# Shaping a minibinder against a PadR family regulator

The target is a PadR family transcriptional regulator from Thermoprotei, possibly a single domain of it. The site spans helices, a strand and loops, and mixes tyrosines, aliphatic side chains and positive charges.

Target sequence: MTLREEPPLRRLKKKTGVECLWIYILAYLKSRDRYPYEIIHIIREKHGFDPGLVLPYVVFKKLEKANYVVSKTIGNRKYYSITDKGRRLLEDGLKYLEELVNSLKEAD

Starting minibinder, 75 residues: DEEEEELEELMQILSDMYENAKDDPEEMKDLLEALKRILKNAGKYFSPEHREMLRQFVKFMIREVKKRYEELLEQ

Backbone model:
């Protein structure tokens, strides 16, 4: 393991990664219903950070309380589905990030 | 009591994690490590009475997870 990444960039990755799990969760619910461990595995493999186990479950419950997702139990697994409200939040979040990136690239 | 509600919510989250993971040995192993960290670190965020309730619950869950993990390996 190498730790050659500059501290400010490492902090940015933390702030947009483990500290911003809701956008990852909603993104991976966009195309299909999933159970939490499924999303945890995807984040580890595709985005290169480990969100842990407890924090994602806390975030799922917060998203459900705010009606961005709903849940159902199939067999022993609790599956989550994104709502229309959740889709709009995801779209707004992605638009915000895109506009932020573009704005910073064009700074003069 | 907001602390009691937070404790109950955490205990329910841990139970949900078990139910979601109980047929997958890799997920059970990850859960075991998470429970061990909770047992070691979580006590500082609750009153002594609620801390003891959480510790007893987590110790119970660790035993159940270990038992289930061994059952999965024998299958």
């Amino acid at each position: 393991m190498t730790l050659r990444e500059e501290p400010p960039l490492r902090r940015l990755k933390k702030k947009t990664g483990v500290e911003c799990l809701w956008i990852y969760i909603l993104a991976y619910l966009k195309s299909r219903d999933r159970y939490p461990y499924e999303i945890i595995h995807i984040i580890r493999e595709k985005h290169g950070f480990d969100p842990g186990l407890v924090l994602p479950y806390v975030v799922f419950k917060k998203l459900e309380k705010a009606n961005y997702v709903v849940s159902k139990t199939i067999g022993n697994r609790k599956y989550y589905s994104i709502t229309d409200k959740g889709r709009r939040l995801l779209e707004d979040g992605l638009k915000y990030l895109e506009e932020l990136v573009n704005s910073l690239k064009e700074a003069d | 009591d907001e602390e009691e509600e937070e404790l109950e919510e955490l205990m329910q989250i841990l139970s949900d994690m078990y139910e979601n993971a109980k047929d997958d040995p890799e997920e059970m192993k990850d859960l075991l490590e998470a429970l061990k960290r909770i047992l070691k670190n979580a006590g500082k965020y609750f009153s002594p009475e609620h801390r003891e309730m959480l510790r007893q619950f987590v110790k119970f869950m660790i035993r159940e997870v270990k038992k289930r993990y061994e059952e999965l390996l024998e299958q």

All structures and outcomes here are computed, with predictions taking the place of laboratory measurements. Each trial makes one or more swaps in the running best and is compared with it. Swaps carry forward only when the variant is superior. Residues belong to the binder unless marked as the target's.

## Helices 1 and 2 across the site

Trial 1. What follows from Q12E and E19N in helix 1, together with D30E in helix 2?

Result: The set is predicted to be beneficial and becomes the running best. Q12 has no stable partner, whereas E12 forms a salt bridge with target K61. Position 19 goes from grazing target N76 to making a backbone hydrogen bond with it. E30 keeps the salt bridge to target R44 but leaves target Y37 to hydrogen-bond with target H41. No single swap can take the credit.

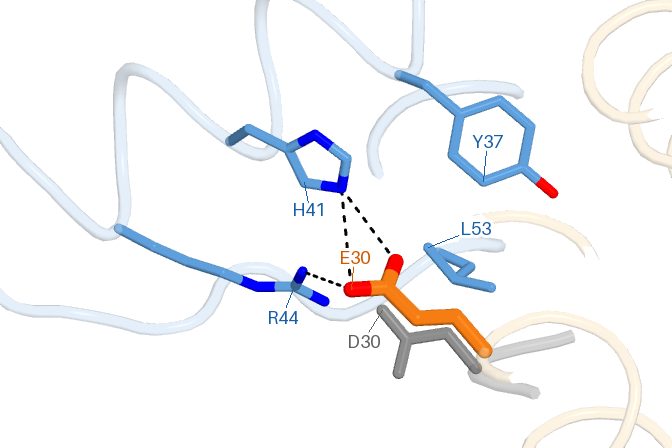
D30E, with the old side chain gray, the new one orange, and target Y37, H41, R44 and L53 blue. Here and below, any dashes link polar atoms that lie close in one sampled model; some don't hold up in repeat predictions, and the text doesn't count them.

Trial 2. How does I13Y in helix 1 fare?

Result: It is predicted to be severely damaging. I13 rests against target Y57, V58 and K61, and the tyrosine variant cannot be placed reliably. The larger, polar-tipped ring probably does not fit this space.

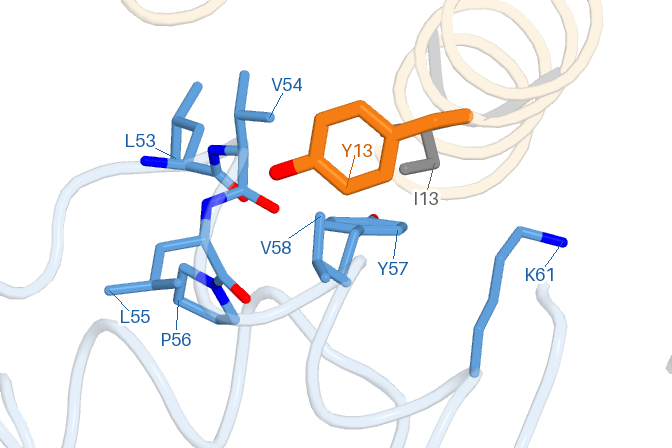
I13Y, overlaid on the earlier pose, near target V54, Y57, V58 and K61.

Trial 3. What does the charge reversal K22D in helix 1 do?

Result: The calculation strongly disfavors it. K22 lies against target N76, while the short aspartate only brushes target R77. N20 and E27 also lose contact with target Y35, suggesting a disturbance beyond the swapped residue.

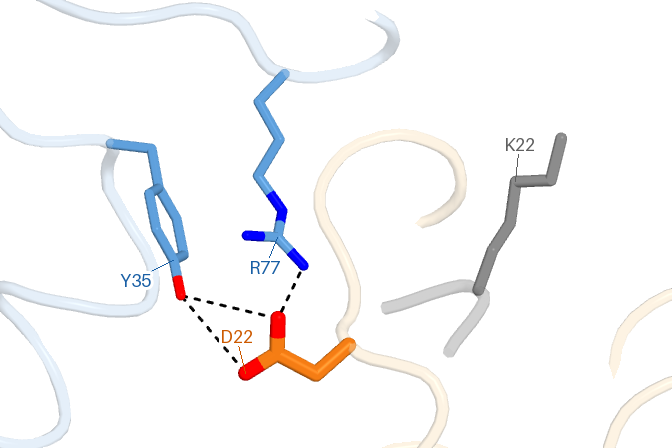
K22D near target Y35 and R77, with the old binder overlaid on the new pose.

Trial 4. What happens when E9K and N19G in helix 1 join E27A in helix 2?

Result: The variant is far inferior by the score. Beforehand, E9 grazes target K61, N19 hydrogen-bonds to target N76, and E27 meets target Y35, Y37 and H41. Afterward, no dependable pose emerges. Charge repulsion, a helix loosened by glycine and lost packing are all plausible, but cannot be separated.

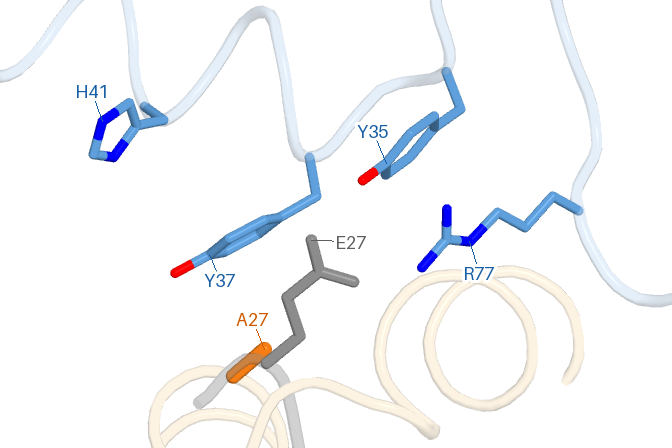
E27A beside target Y35, Y37, H41 and R77.

Trial 5. What if position 27 changes alone, through E27L?

Result: This is expected to hurt. Leucine still lies against target Y37, but gives up glutamate's hydrogen bond to target Y35 and its packing with target Y35 and H41. N20 loses its backbone hydrogen bond to target R77, although E9 gains a salt bridge with target K65. This partly polar patch seems to prefer glutamate.

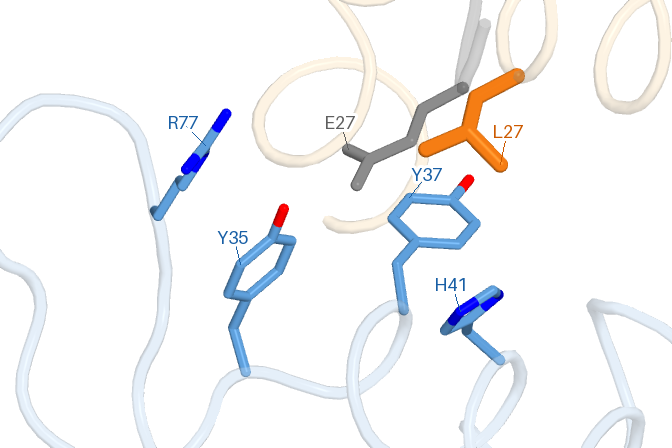
E27L beside target Y35, Y37, H41 and R77.

## Around target Y37, L53 and Y57

Trial 6. What is the effect of D16S in helix 1?

Result: The swap is predicted to be deleterious. D16 sits against target Y57 and forms salt bridges with target K61 and K78, whereas serine merely skims target Y57 and K78. Removing a negative charge between lysines is a likely cause.

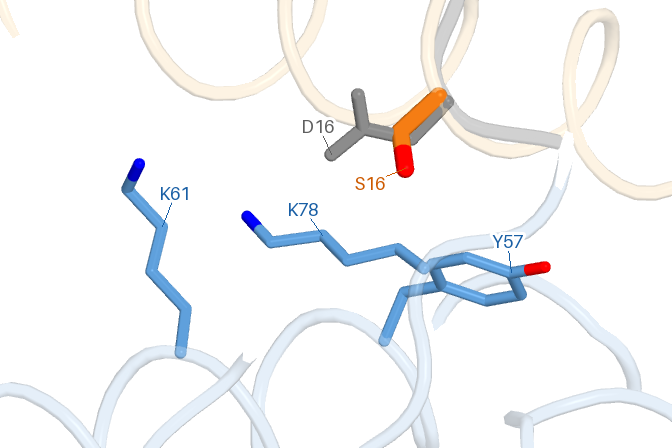
D16S with target Y57, K61 and K78.

Trial 7. How does a larger side chain, A21L in helix 1, compare?

Result: It is predicted to be advantageous, and L21 joins the running best. Alanine contacts target Y37, and leucine also reaches target L53, apparently filling hydrophobic space between them. Elsewhere, E27 gains a salt bridge with target R77 and E30 a hydrogen bond to target Y37, while D16 loosens from target Y57 and K78.

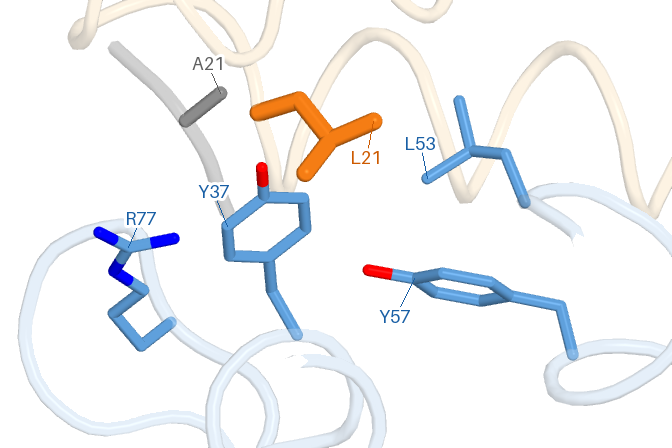
A21L among target Y37, L53, Y57 and R77.

Trial 8. What comes of E12F, L14M and L21F, all in helix 1?

Result: Together they are expected to hurt greatly. F12 forfeits the salt bridge with target K61, and M14 loses leucine's faint contact with target V54. F21 keeps leucine's partners and adds target Y57, but N20 stops packing against that ring and L31 leaves target L53. Lost charge or crowding could be responsible.

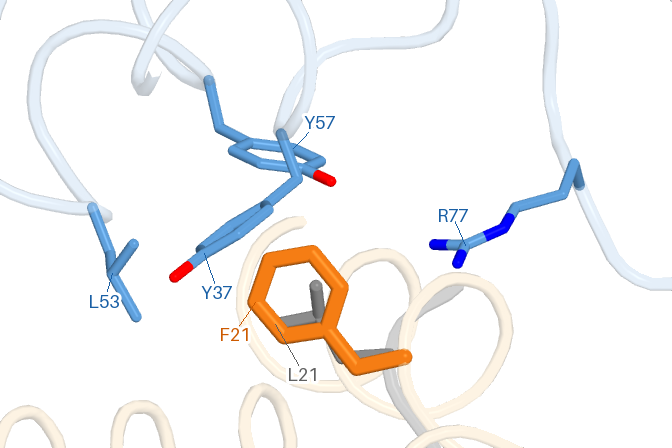
L21F among target Y37, L53, Y57 and R77.

Trial 9. How do D16E and L21W in helix 1 fare with A34G in helix 2?

Result: The calculation heavily disfavors the combination. E16 turns faint contacts with target K61 and K78 into salt bridges, and W21 adds packing and a hydrogen bond with target Y57. G34, like alanine, hardly reaches the target. The gains do not explain the outcome, but N20 loses contacts with target Y57 and K78, and L31 again leaves target L53. A large ring may displace its neighbors, and glycine may destabilize helix 2.

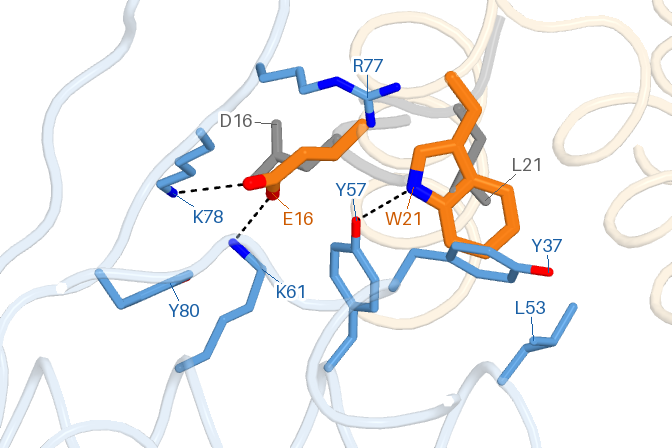
L21W and D16E with target Y37, L53, Y57, K61 and K78.

Trial 10. What does E27L do now that L21 is present?

Result: Here it is predicted to be highly deleterious. Leucine stays against target Y37 but cannot keep glutamate's salt bridge with target R77, and E30 detaches from target Y37. As in trial 5, hydrophobic contact seems a poor replacement for glutamate's polar interactions.

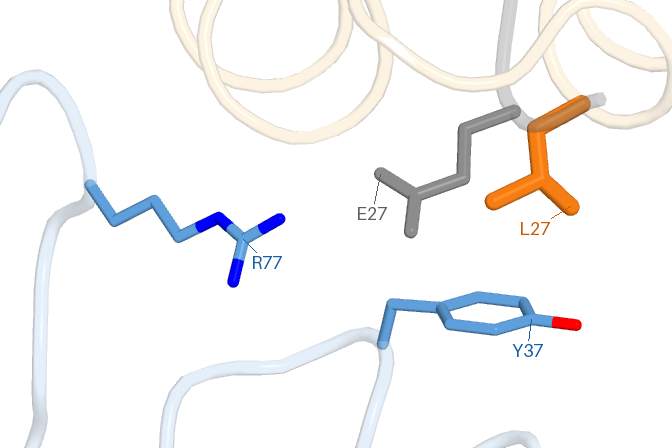
E27L next to target Y37 and R77.

## Helix 1 opposite target V54

Trial 11. What follows from shortening a side chain with M17A?

Result: The variant is inferior by the score. Methionine spreads across target L53, V54 and Y57, while alanine reaches only the tyrosine, probably leaving the hydrophobic patch underfilled.

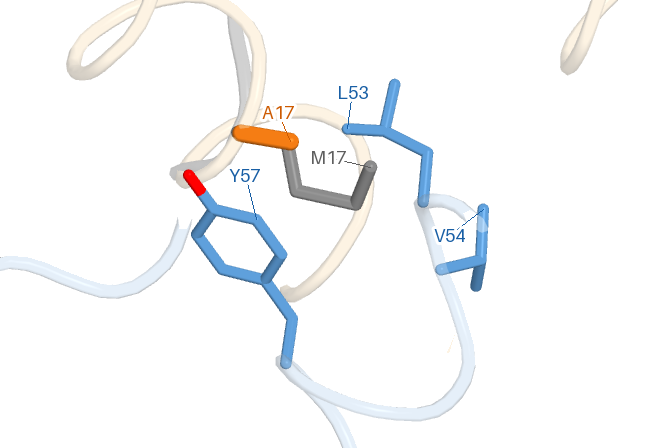
M17A facing target L53, V54 and Y57.

Trial 12. What about enlarging one with L14W?

Result: This is expected to hurt. L14 just grazes target V54, and tryptophan finds no lasting partner. M17 also slips off target L53, so the bulk may disturb nearby packing without adding any of its own.

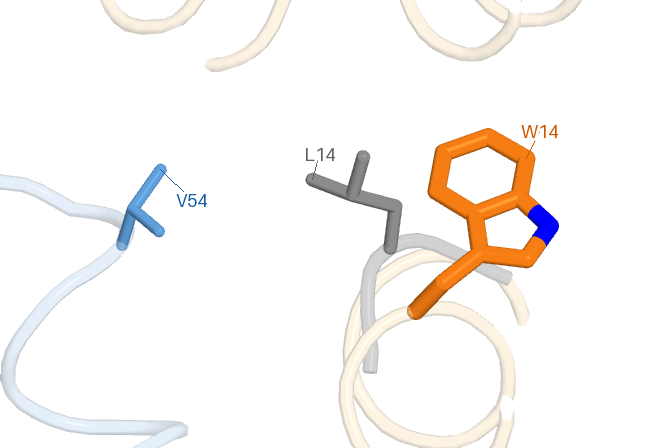
L14W shown with target V54.

Trial 13. How does the interface respond to M17E?

Result: The swap is predicted to be very damaging. Methionine's fit against target L53, V54 and Y57 gives way to a complex with no reliable arrangement. Burying a carboxylate here would likely cost its hydration with little in return.

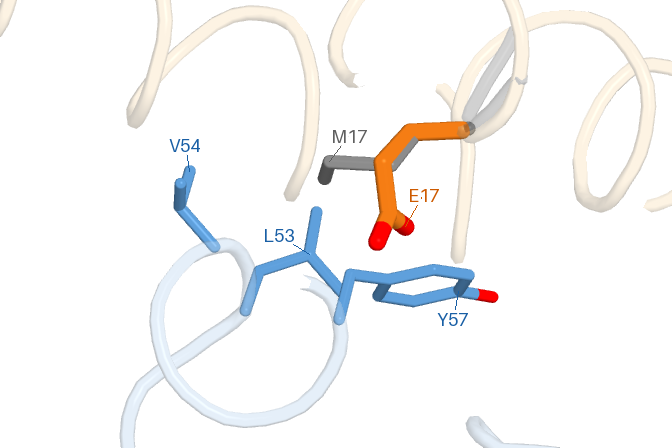
M17E, overlaid on the earlier pose, facing target L53, V54 and Y57.

## Near target Y35 and the N76 to K78 stretch

Trial 14. What does N20D, an amide-to-acid swap in helix 1, do?

Result: The calculation favors it, and D20 enters the running best. Like asparagine, it packs and hydrogen-bonds with target Y57 and makes a backbone hydrogen bond to target R77. It loses the hydrogen bond to the backbone of target K78 but gains contact with target Y35. Elsewhere, E12 gains a salt bridge with target K78, while E27 loses its own with target R77. The basic surroundings plausibly suit a negative charge of nearly unchanged shape.

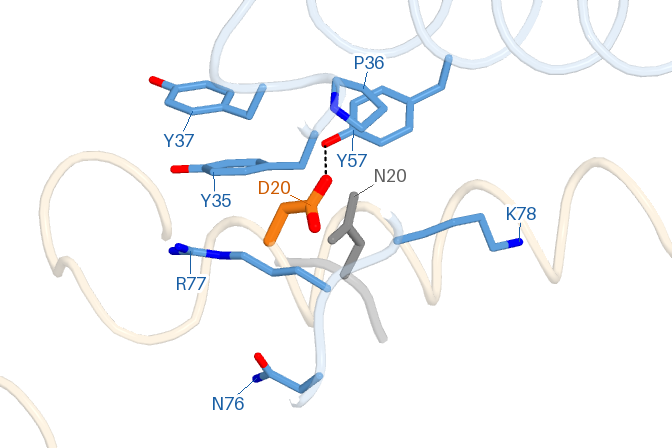
N20D amid target Y35, Y57, R77 and K78.

Trial 15. How do D16E, N19E and the reversal D20N fare together in helix 1?

Result: They are predicted to be deleterious. E16 gains a salt bridge with target K61 but leaves target Y57, and E19 retains only a trace of asparagine's contact with target N76. N20 recovers its bond to the backbone of target K78 and loses target Y35. The outcome agrees with trial 14, though the reversal is not isolated here.

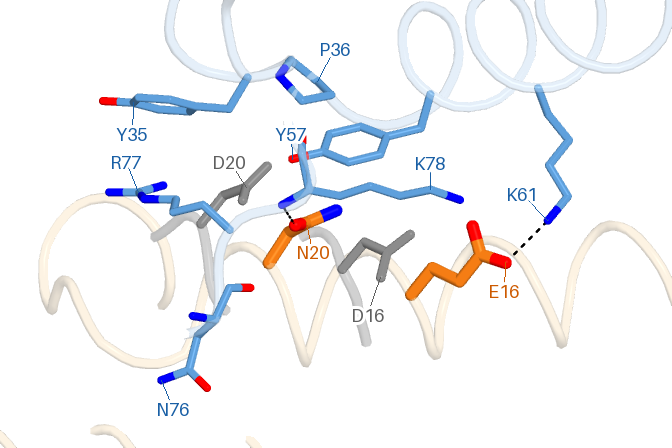
D20N and D16E amid target Y35, Y57, K61, R77 and K78.

Trial 16. What happens with K22E in helix 1?

Result: It is disfavored by the calculation. Glutamate trades lysine's contact with target N76 for a hydrogen bond to target Y35 and a salt bridge with target R77. However, L21 leaves target L53 and E9 stops packing against target K61. Both acids tried at position 22 may shift the binder at the expense of other contacts.

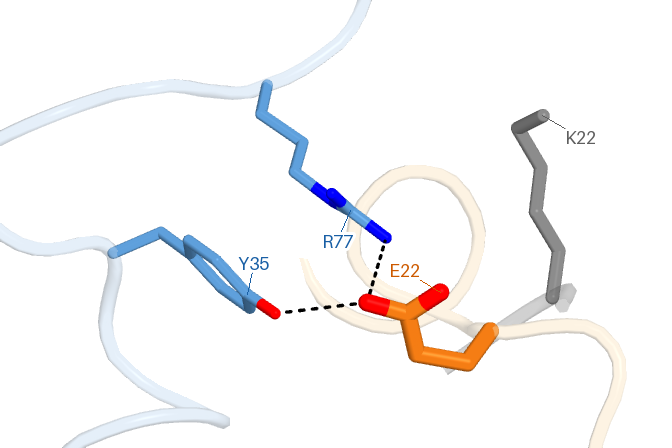
K22E near target Y35 and R77, with the old binder overlaid on the new pose.

Trial 17. What is the effect of N19D in helix 1?

Result: The swap is expected to hurt. Packing against target N76 becomes a backbone hydrogen bond, while D16 comes off target Y57 and E30 off target L53. These mixed changes offer no clear explanation.

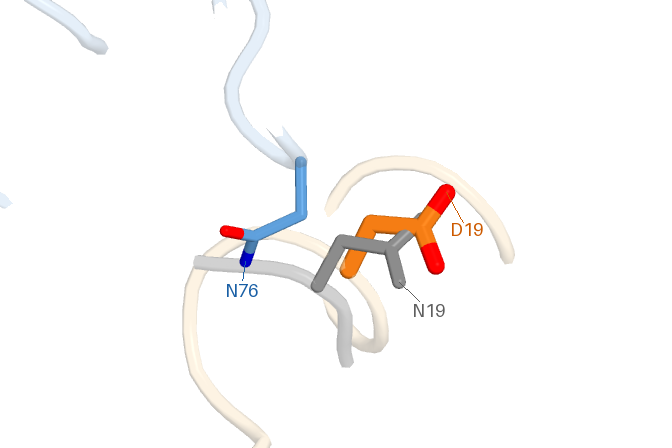
N19D beside target N76.

## Back around target Y57

Trial 18. How does a positive charge, M17K in helix 1, compare?

Result: It is far inferior by the score. With lysine replacing the methionine that covers target L53, V54 and Y57, the binder's placement becomes uncertain. Together with M17A and M17E, this suggests that the patch calls for both size and nonpolar character.

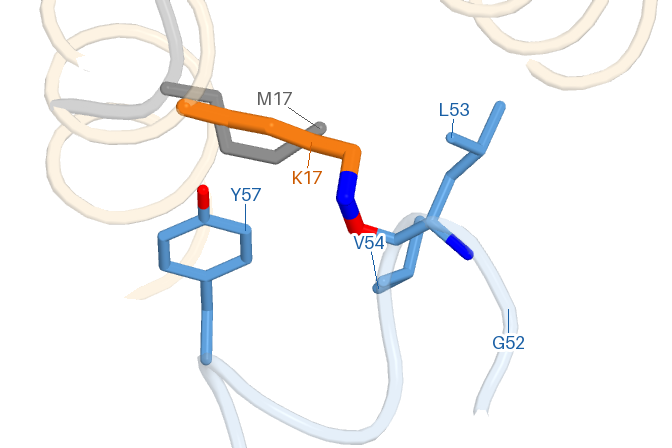
M17K facing target G52, L53, V54 and Y57.

Trial 19. What comes of D20E in helix 1 with E27D and I38L in helix 2?

Result: The set is predicted to be damaging. E20 adds packing with target Y37 and R77 but loses the backbone hydrogen bond to the latter. D27 adds a hydrogen bond to target Y37, L38 loses a faint contact with target V54, and D16 leaves target Y57. Charges are unchanged, so side-chain geometry probably matters, though no swap is isolated.

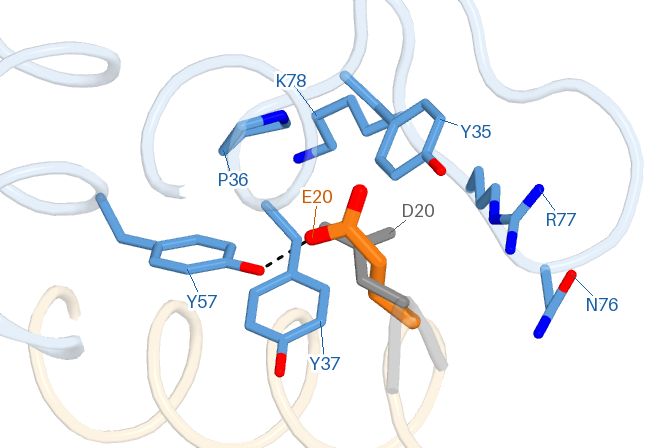
D20E amid target Y35, Y37, Y57 and R77.

## The whole interface

The overall best is the design from trial 14, carrying Q12E, E19N, N20D, A21L and D30E. It is far superior to the start by the score, and its interface is predicted with confidence.

Final sequence: DEEEEELEELMEILSDMYNDLKDDPEEMKELLEALKRILKNAGKYFSPEHREMLRQFVKFMIREVKKRYEELLEQ

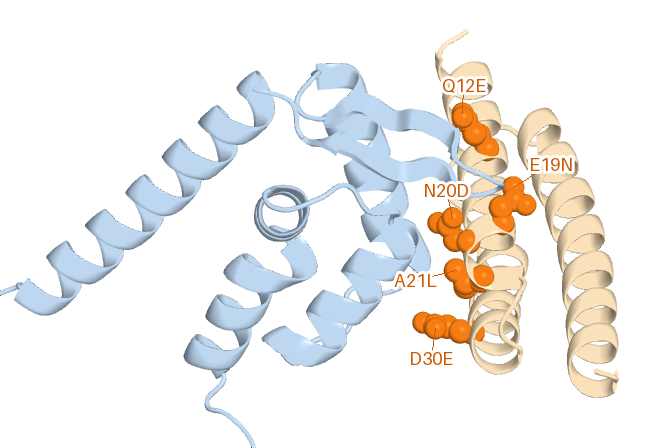
The final complex, with the target pale blue, the binder pale orange, and side chains that differ from the start as orange spheres.

The predictions favor a hydrophobic center of moderately sized side chains: I13 against target Y57, V58 and K61, M17 across target L53, V54 and Y57, and L21 between target Y37 and L53, with L31 alongside.

Around it, they favor well-placed acids. E9, E12 and D16 face target K61, K65 and K78, D20 sits by target Y35, Y57 and R77, E27 lies on target Y37, and E30 pairs with target R44. Beside target N76, however, N19 and K22 are preferred to the acids tried.

They argue against charge or a very small side chain at 17, large rings at 13 and 14, serine at 16 and leucine at 27. Aromatics at 21 are also suspect, though tested only alongside other swaps. A new salt bridge is not expected to help automatically, so it should be weighed against any packing lost nearby.